Interviewer: The target is a DUF4440 domain-containing protein from Alphaproteobacteria: METAEQAINRHHQAINANDINAYLDSVHFPFTYQNYNGVSITVENAAAYRTQFRMPWDIIKETEPNWSHTALVSLEDVARSATSQVFKYIGQRINSAGQSEFELQAIWIAVFKDGRWGVQFRHNLGSTS

The starting design is an 86-residue minibinder: LKTLKEFKALSLEEKIAYFKQIAAENKEDLKAAGVSQEEFVDVLGDASRGNADRYQELYIKIHAASEAKGGPTLVYRLLDFHFLPV

How does it sit?

Designer: Its fourth helix lies against target V39, I41, Q52 and F53, and its fifth faces target R54, I59, E62 and T63. Its tail makes backbone hydrogen bonds to target N35, R93 and N124. Every structure and change in binding here is computed, not measured.

Interviewer: The first trial is R77W/F83R/P85I. Binder R77 forms a salt bridge with target E62, F83 rests on target V39, and P85 on target N35 and Y36. What happens?

Designer: It scores far below the start. The variant cannot be placed reliably on the target, so no contacts explain which substitution is responsible.

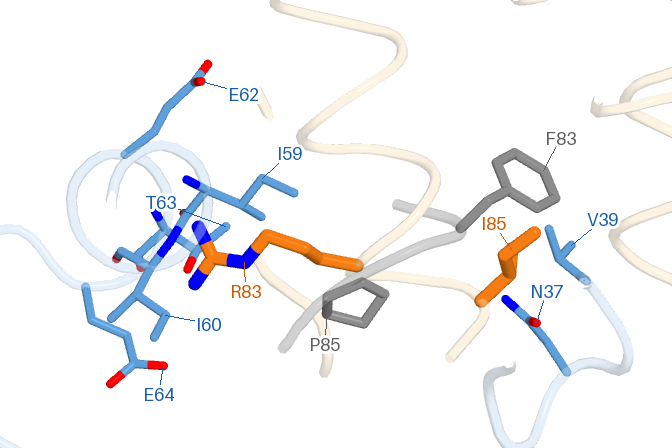
F83R and P85I laid onto the earlier pose near target N37, V39 and I59, with old side chains gray, new ones orange and target residues blue. Only one of the repeated predictions is pictured each time, with dashes for its possible hydrogen bonds; only those that persist from model to model count as bonds in the text.

Interviewer: What about A52G/R77E, changing the alanine against target V39 and that same arginine?

Designer: It ranks about level, so the start stays. Binder G52 only grazes target G38, and E77 sits against the like charge of target E62. The original salt bridge therefore seems dispensable here.

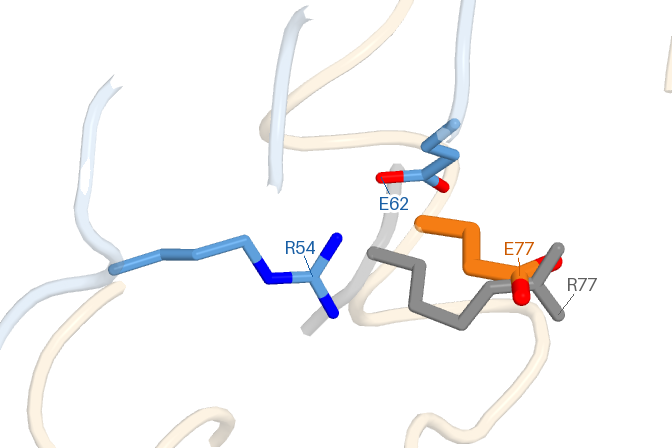
R77E beside target R54 and E62.

Interviewer: And A52S alone, at that contact with target V39?

Designer: Predicted binding is much stronger, and this becomes the running best. Serine keeps the contact and adds a hydrogen bond to the backbone of target G38. Its hydroxyl probably helps by supplying a polar partner with little extra bulk.

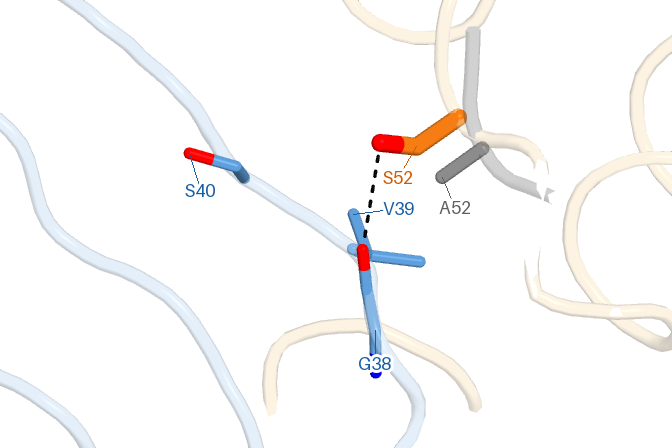
A52S beside target G38, V39 and S40.

Interviewer: Next is K8I/Y76F/V86D. Binder K8 touches target Y36, Y76 lies on target R54, and V86 nestles against target P56, I59 and I60.

Designer: It ranks far worse than the running best. The first two positions keep their partners. Binder D86 gains a salt bridge to target R122 but loses target P56 and I59. A charge beside that hydrophobic patch may be costly, though it is not tested alone.

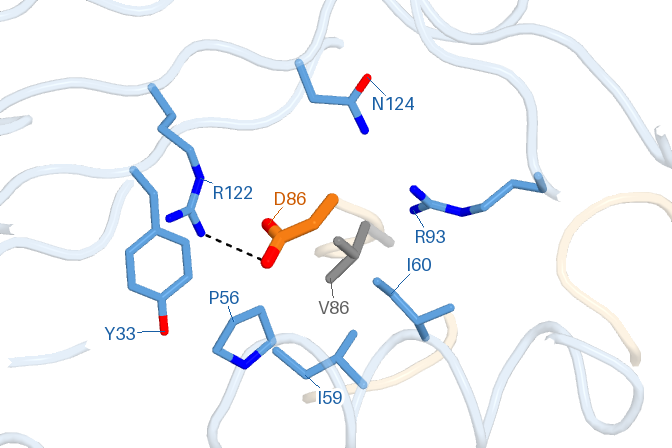
V86D among target P56, I59, I60, R93 and R122.

Interviewer: How does D80L/F81R fare? Binder D80 pairs with target R54 and touches target I59, while F81 leans on target E62 and T63.

Designer: It is far superior by the score, and both substitutions join A52S in the running best. Binder L80 lies against target R54 and E62, while R81 keeps the old ring's neighbors and adds a salt bridge to target E62. Binder Y59 also gains a hydrogen bond to the backbone of target R54. Better packing and charge matching could both contribute.

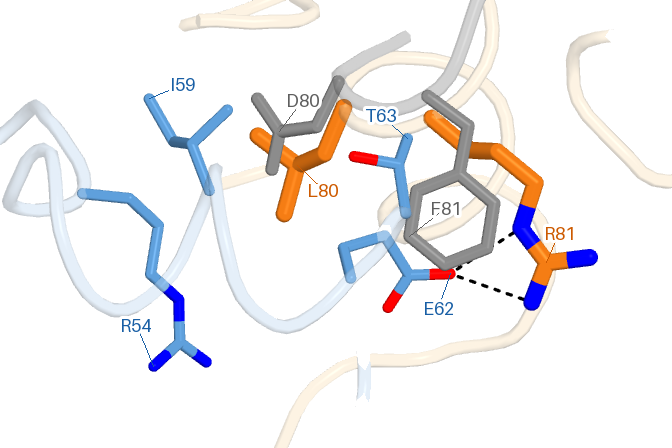
D80L and F81R with target R54, I59, E62 and T63.

Interviewer: Then S52V, replacing the serine bonded to the backbone of target G38?

Designer: That scores below the running best. Valine touches target G38 and V39, but its side chain cannot hydrogen-bond, which supports the idea that the hydroxyl is useful.

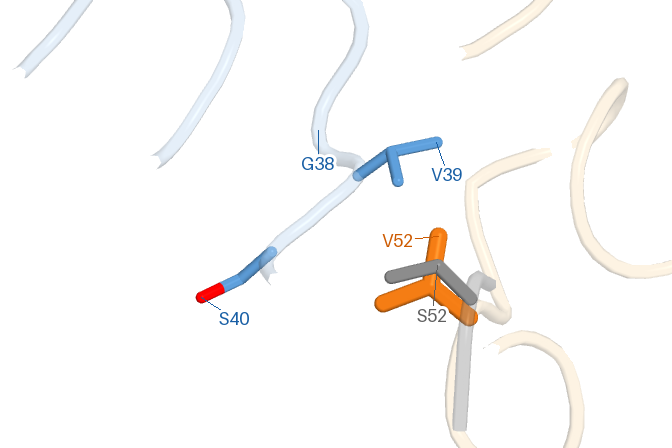
S52V beside target G38, V39 and S40.

Interviewer: Now Y59E/I60K. Both old residues contact target F53; the tyrosine also bonds to target R54, and the isoleucine meets target Q52.

Designer: Predicted binding is much weaker. Binder K60 keeps its neighbors and hydrogen-bonds to target Q52, but E59 loses the tyrosine's bond and scarcely reaches target I41 and F53. Two charges probably cover this aromatic patch poorly, although their effects cannot be separated.

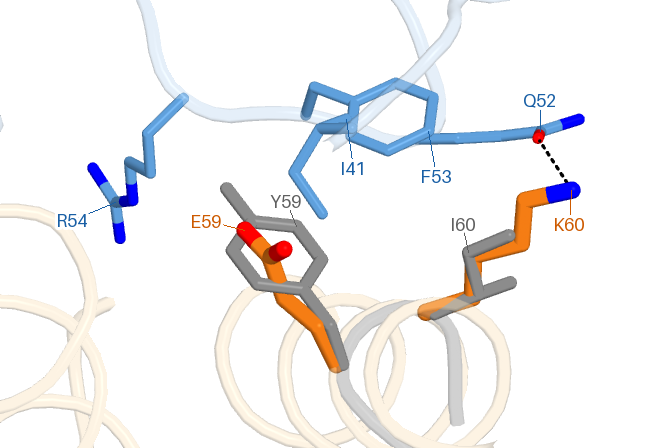
Y59E and I60K near target I41, Q52, F53 and R54.

Interviewer: What of Y55F/R81Q/F83E? Binder Y55 covers target V39 and I41, R81 pairs with target E62, and F83 contacts target V39 and N37.

Designer: It is far inferior by the score, and no dependable bound arrangement emerges. A carboxylate may be a poor partner for hydrophobic target V39, but there are no contacts to confirm that.

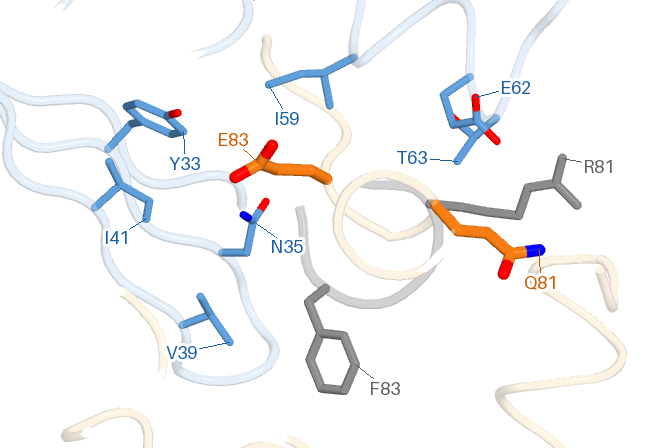
F83E and R81Q laid onto the earlier pose near target V39, I41, E62 and T63.

Interviewer: And Y59R/R77K/F83A? The old residues meet target F53, E62 and V39, respectively.

Designer: This ranks far worse, again with its placement uncertain. Lysine preserves the positive charge, so removing two aromatic rings is the likelier cause, though that remains an inference.

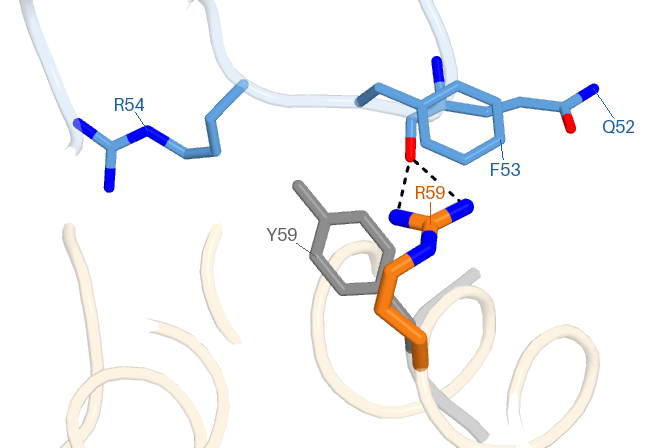
Y59R near target Q52, F53 and R54.

Interviewer: Take K8R/S52K/E67R. Binder K8 now just brushes target Y36, S52 bonds to target G38, and E67 forms a salt bridge with target R54.

Designer: It scores far below the running best, with no trustworthy model of the complex. Lysine might crowd the target strand, and binder R67 might repel target R54, but neither effect is isolated.

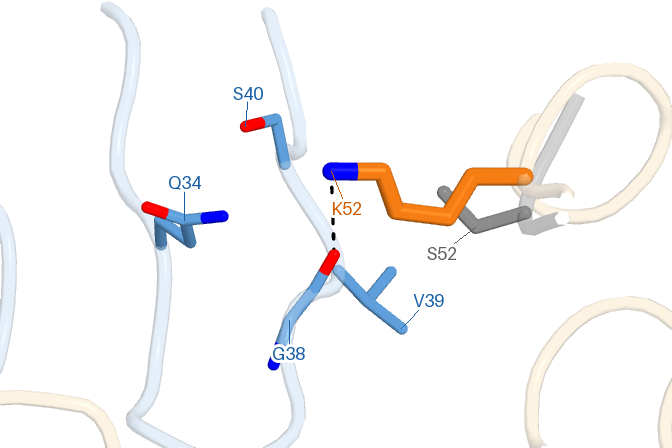
S52K near target Q34, G38, V39 and S40.

Interviewer: What about S52A/Y76E/V86Q? Binder S52 has its bond to target G38, Y76 rests on target R54, and V86 on target I59 and I60.

Designer: It ranks better and becomes the running best. Binder E76 forms a salt bridge with target R54. Binder Q86 lies along target P56, I59 and I60, keeps its backbone bond to target R93, and hydrogen-bonds to target R122. Binder K8 also gains a bond to target Y36. Together these gains apparently outweigh losing the serine's bond.

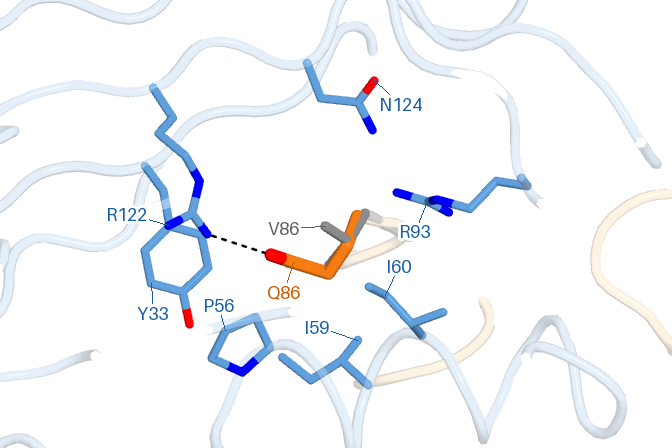
V86Q among target P56, I59, I60, R93 and R122.

Interviewer: And L84A, shortening the leucine that touches target I41?

Designer: The score is essentially unchanged, so leucine stays. Alanine touches target I59 and makes a backbone bond to target N35, while neighboring contacts shift. The tail seems able to rearrange around a smaller side chain.

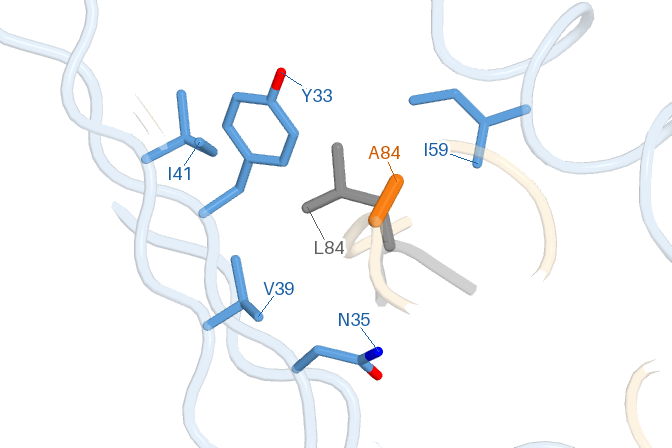
L84A near target N35, V39, I41 and I59.

Interviewer: Next comes E76Q/R81H, at the salt bridges to target R54 and E62.

Designer: Predicted binding is weaker. Binder Q76 hydrogen-bonds to target R54, and H81 still touches target E62 and T63, but both salt bridges disappear. Reduced charge attraction is a plausible cause.

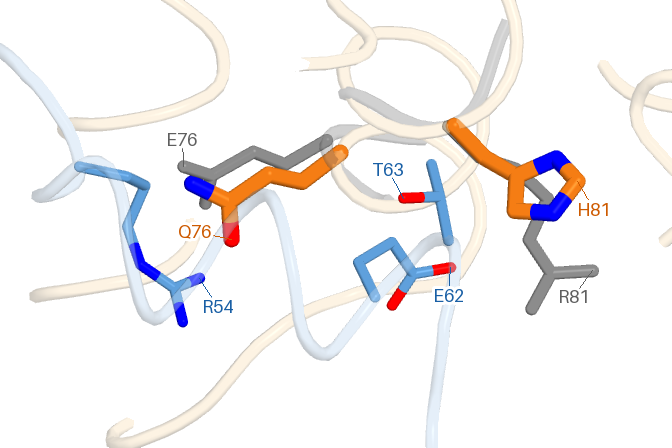
E76Q and R81H with target R54, E62 and T63.

Interviewer: E76Y/L80W/R81F changes those same positions, plus the leucine against target R54 and I59. How does it compare?

Designer: It is inferior by the score. All three rings find contacts, but both salt bridges go, as does the one from binder E67 to target R54. Aromatic packing appears not to compensate on this charged surface.

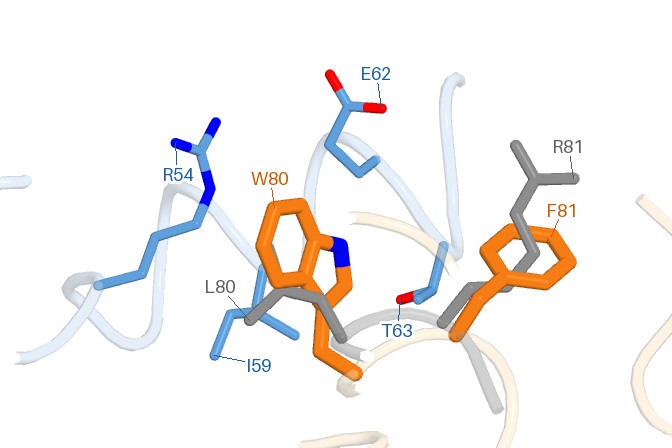
L80W and R81F with target R54, I59, E62 and T63.

Interviewer: Then Y55F/R81I, changing the tyrosine on target V39 and I41 and the arginine paired with target E62?

Designer: It scores about the same and is not carried forward. Binder F55 keeps both contacts, and I81 touches target E62 and T63 without a salt bridge. Neither the hydroxyl nor that bridge looks essential, which hints that binder E76 matters more in the previous two trials.

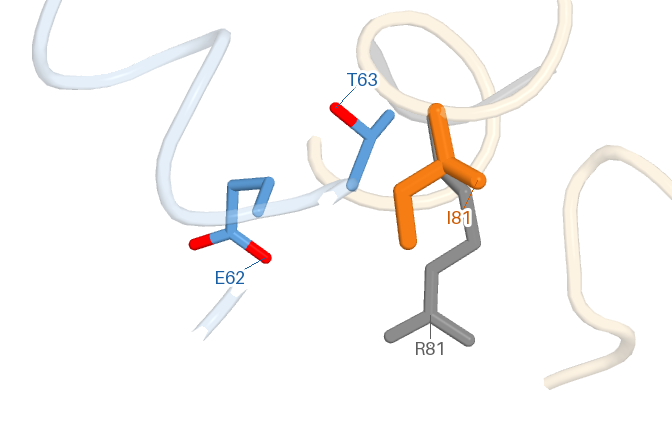
R81I beside target E62 and T63.

Interviewer: What about E76D/H82N/P85N? Binder E76 pairs with target R54, H82 grazes target N37, and P85 sits against target N35 and Y36.

Designer: It ranks far worse. Binder D76 keeps the salt bridge, N82 remains peripheral, and N85 trades packing for hydrogen bonds to the same residues. The contacts do not readily explain so large a drop; losing proline's rigidity may loosen the tail.

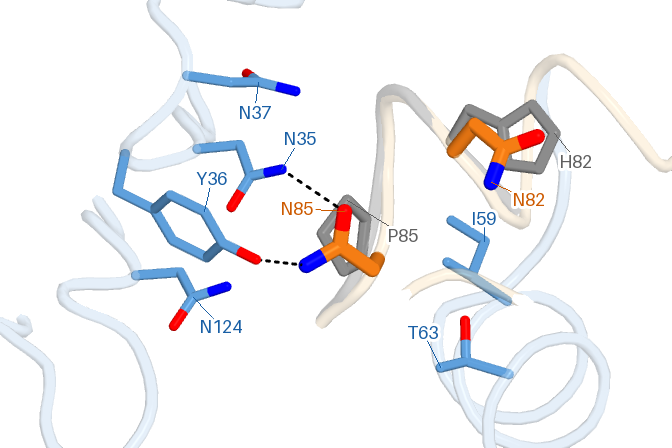
P85N and H82N near target N35, Y36, N37 and N124.

Interviewer: And L4F/I60Q/E67V? Binder L4 skims target Y36, I60 contacts target Q52 and F53, and E67 pairs with target R54.

Designer: It scores below the running best. Binder F4 still makes little contact, Q60 hydrogen-bonds to target Q52 while touching target F53, and V67 has no consistent partner. The missing salt bridge or the more polar residue at binder position 60 could be responsible.

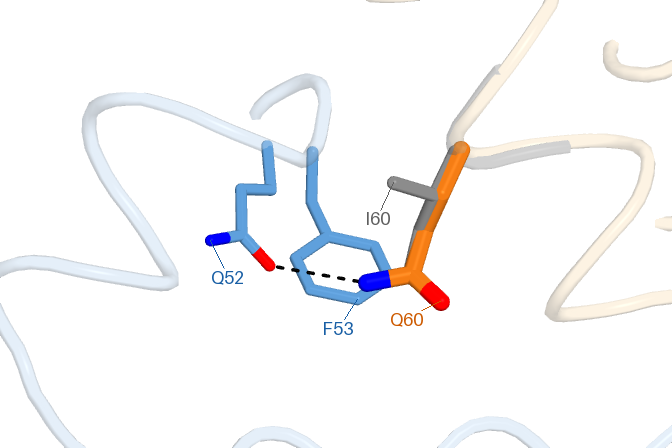
I60Q beside target Q52 and F53.

Interviewer: Which design ranks best overall?

Designer: The one carrying Y76E/D80L/F81R/V86Q, with alanine restored at position 52. It scores far above the start, and its interface is predicted with confidence.

Its sequence is: LKTLKEFKALSLEEKIAYFKQIAAENKEDLKAAGVSQEEFVDVLGDASRGNADRYQELYIKIHAASEAKGGPTLVERLLLRHFLPQ

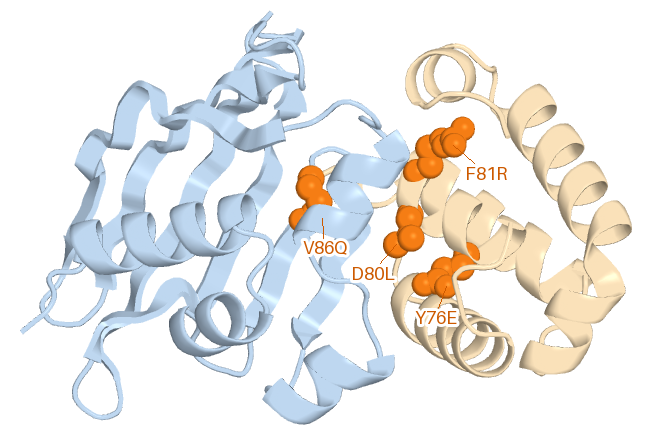
The whole final complex, with the target pale blue, the binder pale orange and side chains that differ from the start as orange spheres.

Interviewer: So what does this target want from a binder?

Designer: The predictions favor glutamates at binder positions 67 and 76 around target R54, with leucine at 80 packed alongside. Arginines at binder 77 and 81 complement target E62, although each salt bridge seems individually dispensable. In the binder's tail, they favor proline at 85 and glutamine at 86, which spans the hydrophobic patch and reaches target R122; position 84 tolerates alanine.

They also favor keeping aromatic rings at binder 55, 59 and 83, and isoleucine at 60, over target V39, I41 and F53. At binder 52, serine beats alanine and valine in direct comparisons, though it is untested in the final combination.

The changes to avoid are charges at binder 59, 60 or 83, aspartate at 86, bulk at 52, and losing the proline or the acids around target R54. Most of those warnings come from combined substitutions, so they are less certain for any one position.